Engineer: The target is general secretion pathway protein I from Yersinia aldovae.

Target sequence: MYVVNEQLIMVRNLDKKMICYWGADNILTEMKINGVRQSGEWLKGRESMANRQWYWQSKEAISHNEKIGIIIIEVREYEGDVPPCSSLMGYRVIDG

Starting minibinder: MSEEDREELLYLMLEEVVREVLRMYGIDLDPDSLDISEEEERVDGKLKLIADVINLENPSKSFRVEVYEEDNRLVLTIYDYEGNITNKLFLNLN

Predicted starting complex, target first:
């Protein structure tokens, strides 16, 4: 039972960028499965991570032939931050 | 993914990233103060798209976006007005 201290030390060394990317990655994964409602509009939300509130937003741009969507995720520590803490881009194939 | 679908994805990536960089530099930018040029190239038979956005009123807010396929992924690179890479994004094609 001597592994617990190393795990606690690792948690204490996490920084904002890591938290922001983990949050963006989780949200991107969810959006790839479900799609983002309303093409071209930002969907906004909040996420609690590491005892803090984080602001995320997601947008999907859909190709003209409606076969491909690009998903953009931004995560911010404070609403209105520019640039965001993290940004990820992914795509999905839309089943016709 | 078909070659046509890949090229559509490149155009979408270019358009959306240019729009977002403009938004981040300032929502109140006068569109008449921008000189935007877009170019297409073929590199080893694959499409490469280039957008140069020149801010005529504030040259330090000018930027360039390149998007192309490399190693079975799409690569998007953003350069600032000095030619330094500020962002590089990858999008896997699997």
């Amino acid at each position: 039972m001597y592994v617990v201290n190393e795990q606690l030390i690792m948690v204490r060394n996490l920084d904002k960028k890591m938290i922001c990317y983990w949050g963006a990655d989780n949200i991107l994964t969810e959006m790839k499965i479900n799609g983002v409602r309303q093409s071209g509009e930002w969907l906004k939300g909040r996420e609690s991570m590491a005892n803090r509130q984080w602001y995320w937003q997601s947008k999907e741009a859909i190709s003209h032939n409606e076969k491909i969507g690009i998903i953009i995720i931004e995560v911010r520590e404070y609403e209105g931050d520019v640039p965001p803490c993290s940004s990820l881009m992914g795509y999905r194939v839309i089943d016709g | 993914m078909s070659e046509e679908d890949r090229e559509e994805l490149l155009y979408l990536m270019l358009e959306e990233v240019v729009r977002e960089v403009l938004r981040m530099y300032g929502i109140d930018l006068d569109p008449d103060s921008l000189d935007i040029s877009e170019e297409e190239e073929r590199v080893d038979g694959k499409l490469k798209l280039i957008a140069d956005v020149i801010n005529l009123e504030n040259p330090s807010k000018s930027f360039r976006v390149e998007v192309y396929e490399e190693d079975n992924r799409l690569v998007l690179t953003i350069y600032d007005y000095e030619g330094n890479i500020t962002n590089k994004l990858f999008l896997n094609l699997n």

Analyst: All structures and binding outcomes here are computed predictions, not measurements.

Engineer: Is M24S/L91E favourable or unfavourable for binding?

Analyst: Unfavourable, by the prediction. Binder M24, in helix 1, grazes target V82 and P84, while binder L91, in strand 5, rests on target M89, G90 and Y91. The variant cannot be placed reliably. A charge on that largely hydrophobic patch is a plausible cause, but the replacements aren't separated. The starting design remains the template for further changes.

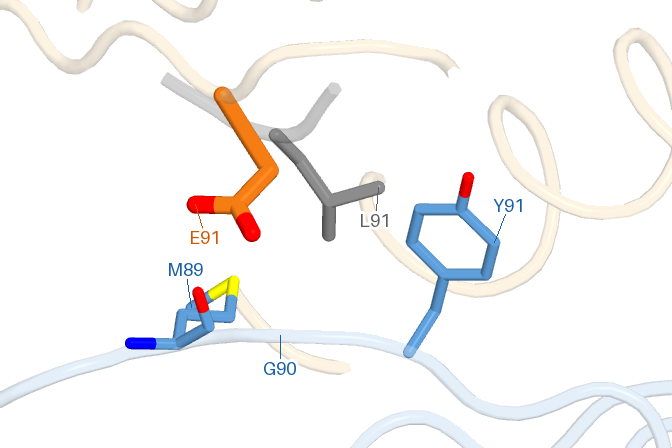
L91E beside target M89, G90 and Y91, with the old side chain gray, the new one orange and target residues blue. The close-ups each come from a single predicted structure, whose polar contacts are dashed; the text goes by what most predictions agree on, which may be fewer bonds.

Engineer: Can the L89M variant out-bind the template?

Analyst: No, it is predicted to tie. In strand 5, the leucine only brushes the target's own M89. The more flexible methionine settles against that residue and target S87 without evident benefit, so the template is unchanged.

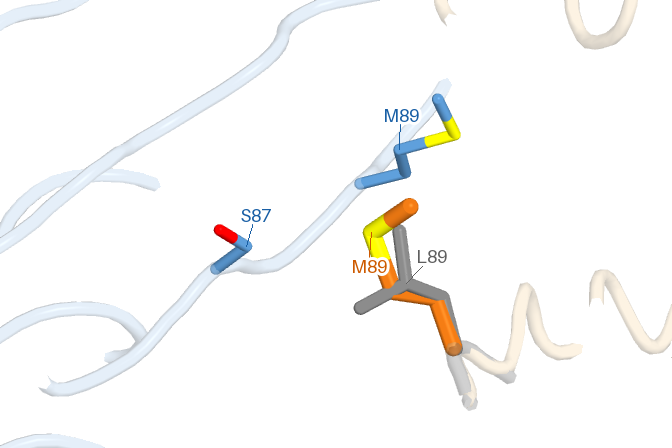
L89M near target S87 and M89, with the old binder laid onto the new pose.

Engineer: True or false: L9F/L93H would cost the binder some binding.

Analyst: True, a loss is predicted. Binder L9, in helix 1, lies against target I70 and Y91, and L93, in the tail, skims that same tyrosine. No dependable pose emerges. The ring may be too bulky for position 9, though the histidine could also contribute. Neither is kept.

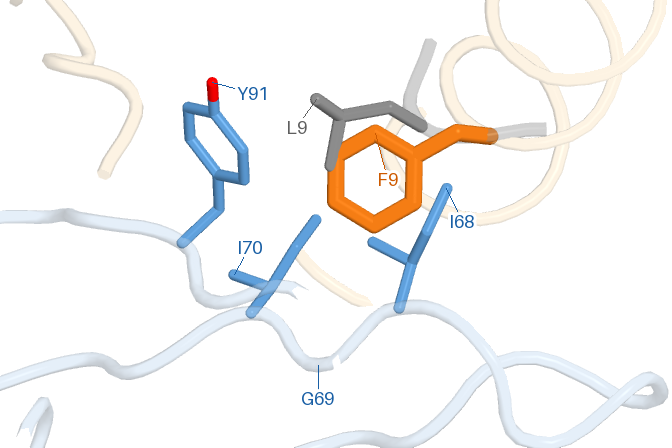
L9F near target I68, I70 and Y91, with the variant laid onto the earlier pose.

Engineer: Which way does E20T/M24W/L89M/F90P move binding?

Analyst: Favourably, in the model, and this becomes the template. Binder E20, in helix 1, leaned on target W42 but sat near the like-charged target E74. Threonine removes that charge and only grazes target I72 and E74. One turn along, W24 hydrogen-bonds to target E74 and spreads over V82, P83, P84 and S87, where methionine made little contact. In strand 5, the new methionine meets target L88, while the proline has no consistent partner. Less repulsion and a broad ring could explain the gain, but no single replacement can claim it.

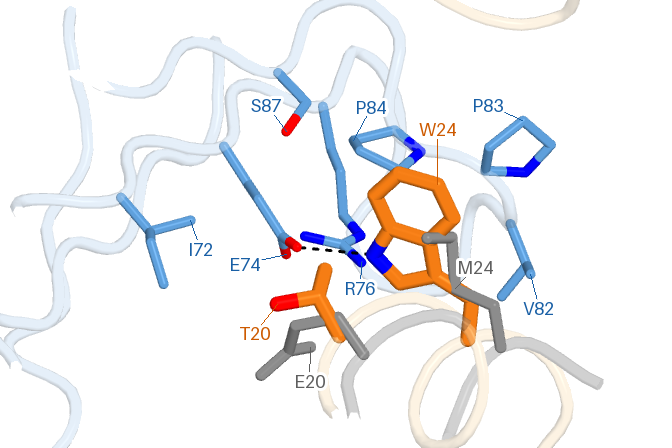
M24W and E20T near target I72, E74, V82, P83 and P84.

Engineer: Can L9Y bind better than the new template?

Analyst: No, it is predicted to fall far short and is dropped. The leucine nestles among target I68, I70 and Y91, whereas the tyrosine variant has no trustworthy pose. As this is the only replacement, I infer that the site poorly accommodates a large, rigid ring.

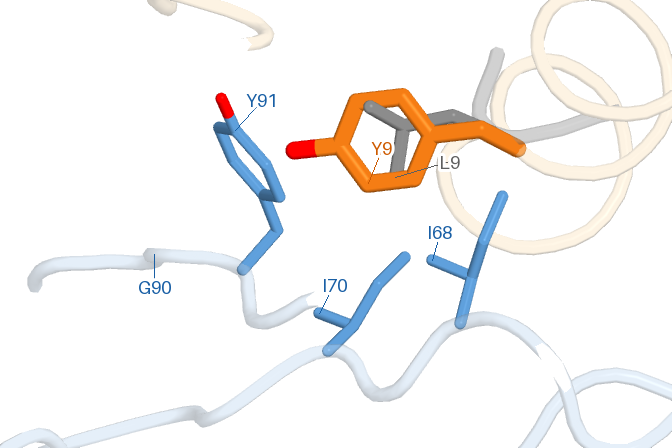
L9Y beside target I68, I70 and Y91.

Engineer: True or false: L9M would give up some binding.

Analyst: False; predicted binding is retained. Methionine meets target I68, I70 and Y91 just as leucine does, consistent with a site suited to non-aromatic hydrophobic chains. Nearby, binder D5 gains a hydrogen bond to target N65, but with no overall advantage the template keeps L9.

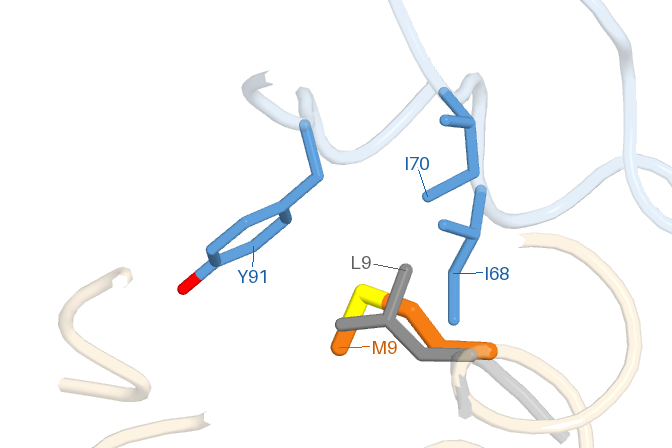
L9M beside target I68, I70 and Y91.

Engineer: Is E8F/L9I/R23K/L93M favourable or unfavourable?

Analyst: Neither; the prediction looks neutral. In helix 1, binder F8 leans on target S63, which glutamate only skimmed, and I9 keeps target I68 and Y91 but loses I70. K23 gives up the arginine's salt bridge to target E74. In the tail, M93 keeps a backbone hydrogen bond to target Y91 and adds side-chain contact. Gains and losses may cancel, and the template stands.

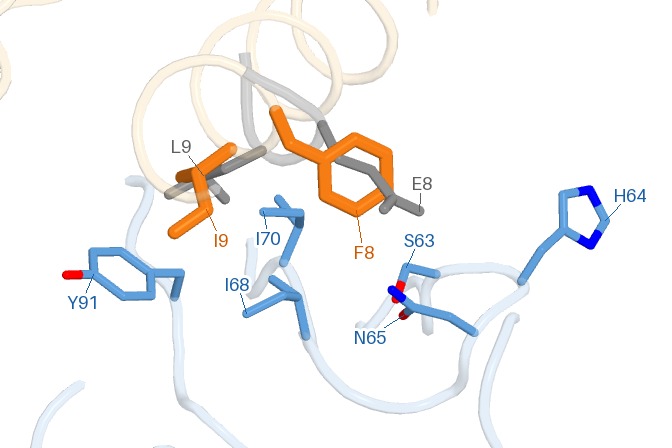
L9I and E8F near target S63, I68, I70 and Y91.

Engineer: Can D5L out-bind the template?

Analyst: Yes, it is predicted to, and it is carried forward. The aspartate, early in helix 1, hovers at the edge of target N65, K67 and I68. Leucine sits against target K67, I68 and V93. It probably extends the hydrophobic contact around binder L9, since even lysine offers a nonpolar stem.

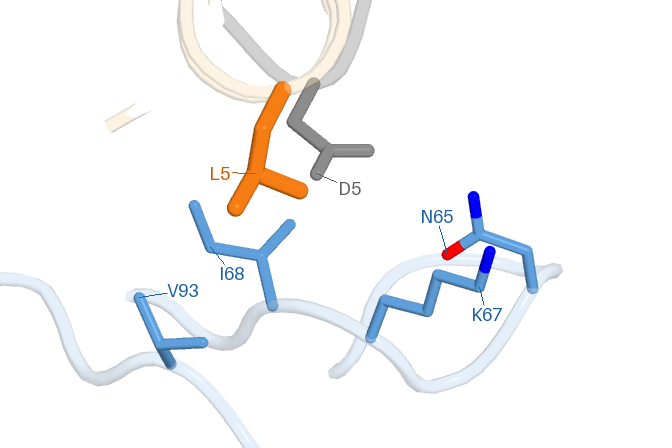
D5L among target N65, K67, I68 and V93.

Engineer: True or false: L5Q/E16S/R23H/L93F would weaken binding.

Analyst: True, a large loss is predicted, and the template stays. The variant removes the hydrophobic L5 and two salt-bridging residues from helix 1: binder E16 pairs with target K59, and binder R23 with target E74. It also enlarges the tail residue near target Y91. With no credible pose, I can't apportion the damage.

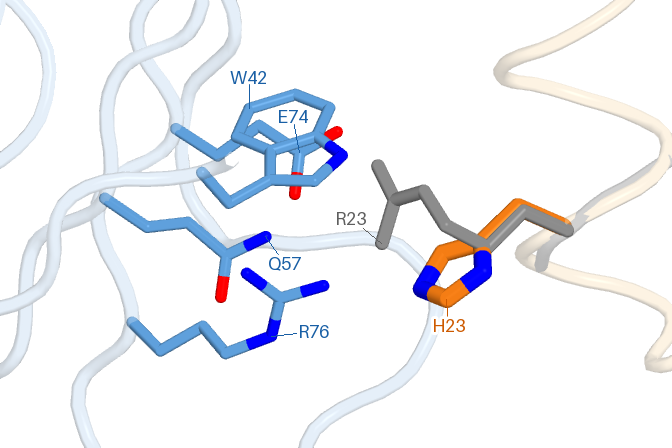
R23H near target W42, Q57, E74 and R76, with the variant laid onto the earlier pose.

Engineer: Is L9F on its own favourable for binding?

Analyst: It is predicted to be strongly unfavourable, so leucine stays. Binder L9 contacts target I68 and Y91 in this template, and phenylalanine leaves the pose uncertain. Since it lacks tyrosine's hydroxyl, the ring's size or shape looks like the shared problem.

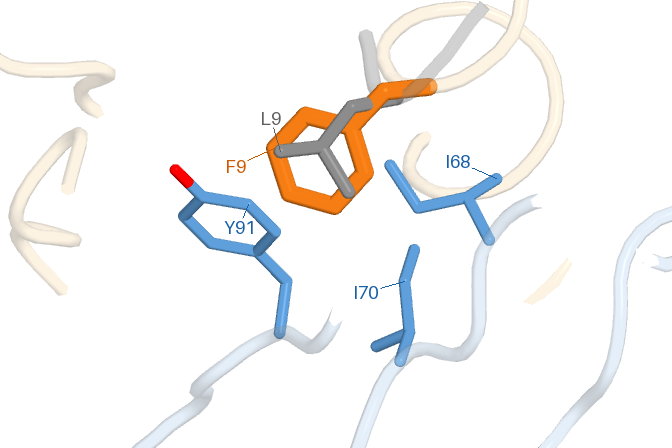
L9F beside target I68, I70 and Y91.

Engineer: Can the L76A variant outdo the template?

Analyst: Yes, by a wide predicted margin, and it becomes the template. Position 76, in binder strand 4, has no persistent target contact before or after, so direct contacts don't explain this. Elsewhere, binder R23 gains a hydrogen bond to target Q57, binder E8 meets target I68, and binder Y25 meets target V82, while some other helix contacts lapse. Perhaps the smaller side chain lets the helix settle differently.

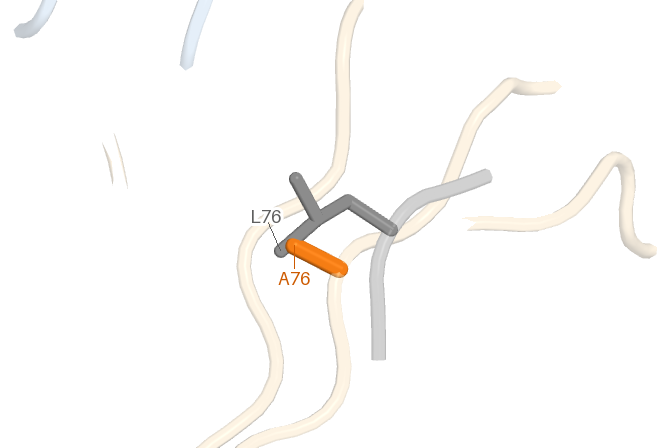
L76A, with no target residue close enough to be drawn.

Engineer: True or false: M13I/Y25F/R73L/L91Y would sacrifice binding.

Analyst: True; the predicted loss is large, and none is kept. In helix 1, binder I13 adds target I70 to the methionine's contact with target M89, while F25 loses the tyrosine's contact with target V82. Position 73, in strand 4, stays off the interface, and the new tyrosine at 91 keeps leucine's partners. The hydrogen bond from binder R23 to target Q57 disappears, but the contacts don't clearly account for so steep a fall.

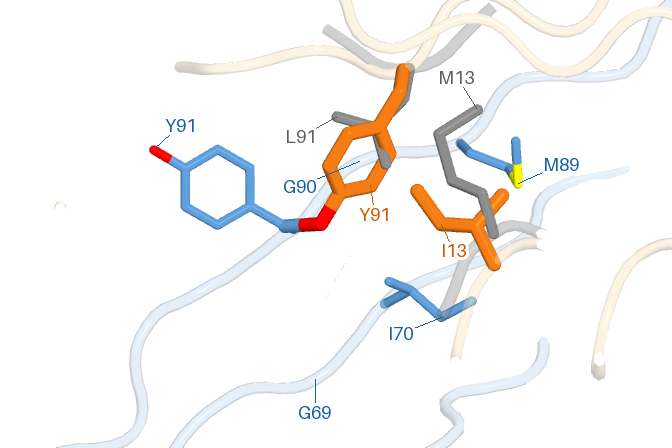
L91Y and M13I near target I70, M89, G90 and Y91.

Engineer: How does M1F/L9Y/V17M/L91I affect binding?

Analyst: Very unfavourably, in the prediction, so the template holds. Binder F1, at the N-terminus, adds target V93, and M17, in helix 1, keeps valine's contact with target M89. Binder Y9 does find a place here, against target I68, I70 and Y91, with a hydrogen bond to the R92 backbone. Binder I91 loses target G90, and the bond to target Q57 goes again. The tyrosine is suspect from its earlier showing, and added contacts evidently don't guarantee a better prediction.

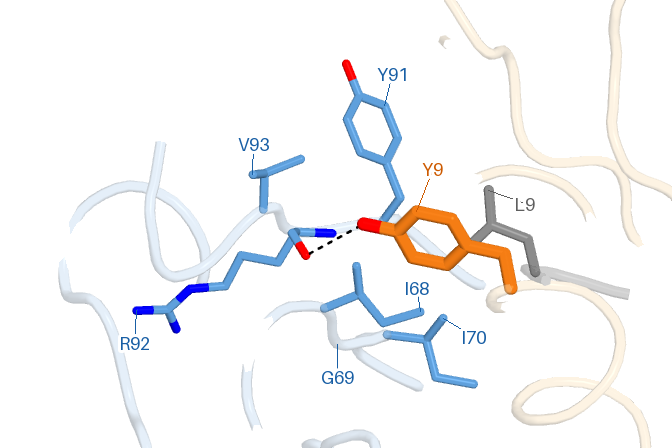
L9Y near target I68, I70, Y91 and R92.

Engineer: Can M13A/N87I out-bind the template?

Analyst: Yes, the model says it can, and both are carried forward. In strand 5, binder N87 only brushed target P83, P84 and S87, whereas isoleucine lies against P84 and S86. Alanine at 13 gives up target M89 and just reaches I70, while binder L5, L9 and L12 pick up target K67, I68 and I62, respectively. A hydrophobic partner for the proline, a better-seated helix, or both could be responsible.

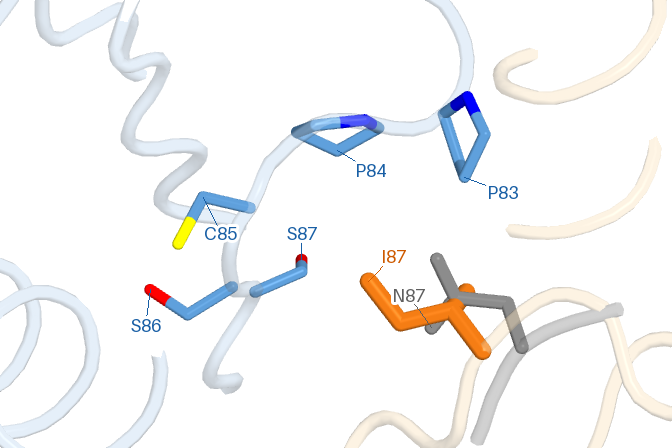
N87I beside target P83, P84, C85, S86 and S87.

Engineer: True or false: E16L/R23L would cost some binding.

Analyst: True, and the predicted cost is heavy, so both are discarded. The leucines still touch the target, at A61 and I72 for position 16 and W42 for position 23. But the salt bridges to target K59 and E74 vanish, along with the hydrogen bond to Q57. This stretch seems to need charged partners, though the pair doesn't reveal which matters more.

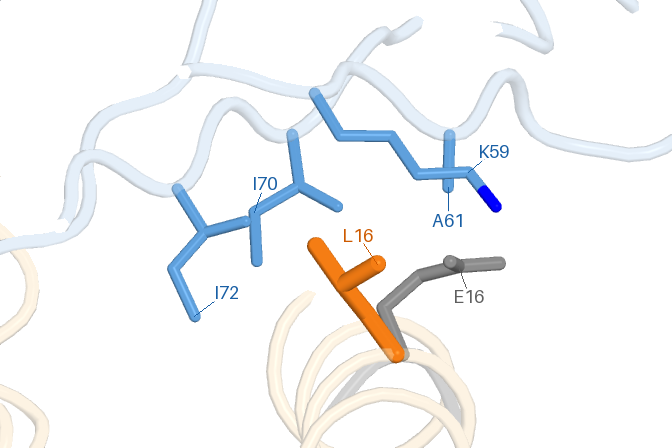
E16L near target K59, A61, I70 and I72.

Engineer: Is L91H favourable or unfavourable?

Analyst: Strongly unfavourable, as predicted binding goes, and it isn't kept. Binder L91 spans target I70, M89, G90 and Y91, while histidine retains only M89. Binder L12 also loses target I68 and G69. The polar ring probably fits this patch poorly. Shape may matter too, since the variants with tyrosine or isoleucine here also fell, although they carried other replacements.

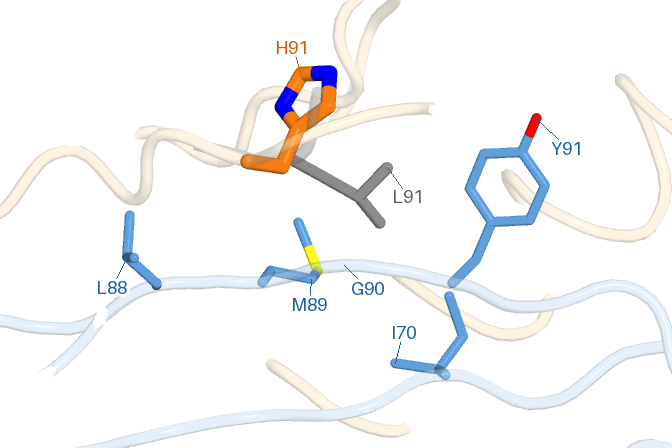
L91H near target I70, M89, G90 and Y91.

Engineer: Can E8Q/L12G/A13L/A76S beat the template?

Analyst: No, it is predicted to fall short. Binder Q8 keeps glutamate's contact with target I68, L13 engages target I70 and M89 more than alanine did, and position 76 still only grazes target M89. However, binder L12 covered target I62, S63, I68, G69 and I70, and glycine scarcely reaches I70. Losing that side chain, along with glycine's tendency to loosen helices, is a likely but unisolated cause.

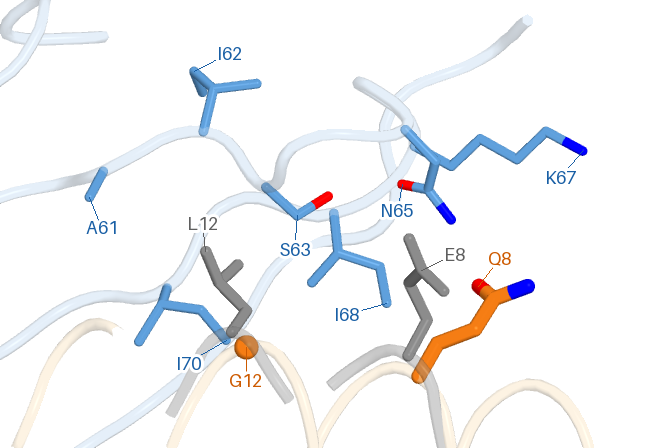
L12G and E8Q near target I62, S63, I68 and I70.

Engineer: Which design comes out best overall?

Analyst: The template carrying D5L/M13A/E20T/M24W/L76A/N87I/L89M/F90P. Its modelled interface is confident, and it is predicted to bind far better than the start.

Final sequence: MSEELREELLYLALEEVVRTVLRWYGIDLDPDSLDISEEEERVDGKLKLIADVINLENPSKSFRVEVYEEDNRLVATIYDYEGNITIKMPLNLN

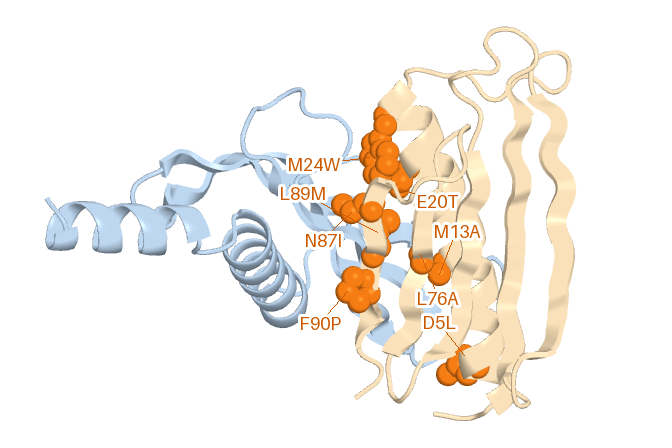
The final complex, with the target pale blue, the binder pale orange and side chains that differ from the start as orange spheres.

Engineer: What does this target want from a binder?

Analyst: The predictions favour aliphatic side chains around target I68, I70 and Y91, supplied by leucines at binder positions 5, 9, 12 and 91. Position 9 also tolerates methionine and, in combination, isoleucine.

Farther along helix 1, they favour keeping E16 opposite target K59 and R23 opposite target E74 and Q57, although lysine at 23 tied within one combination. Neutral T20 near target E74, W24 over target V82 to P84, I87 against target P84 and a small A13 all belong to improved variants, without being individually established. Strand 5 and the tail add backbone hydrogen bonds to target Y21, M89 and Y91. Alanine at binder position 76 is strongly favoured over leucine, apparently indirectly.

The predictions argue most clearly against aromatic rings at binder position 9 and histidine at 91. On the weaker evidence of combined replacements, they also disfavour other departures from L91, glycine at 12, and removing both salt bridges.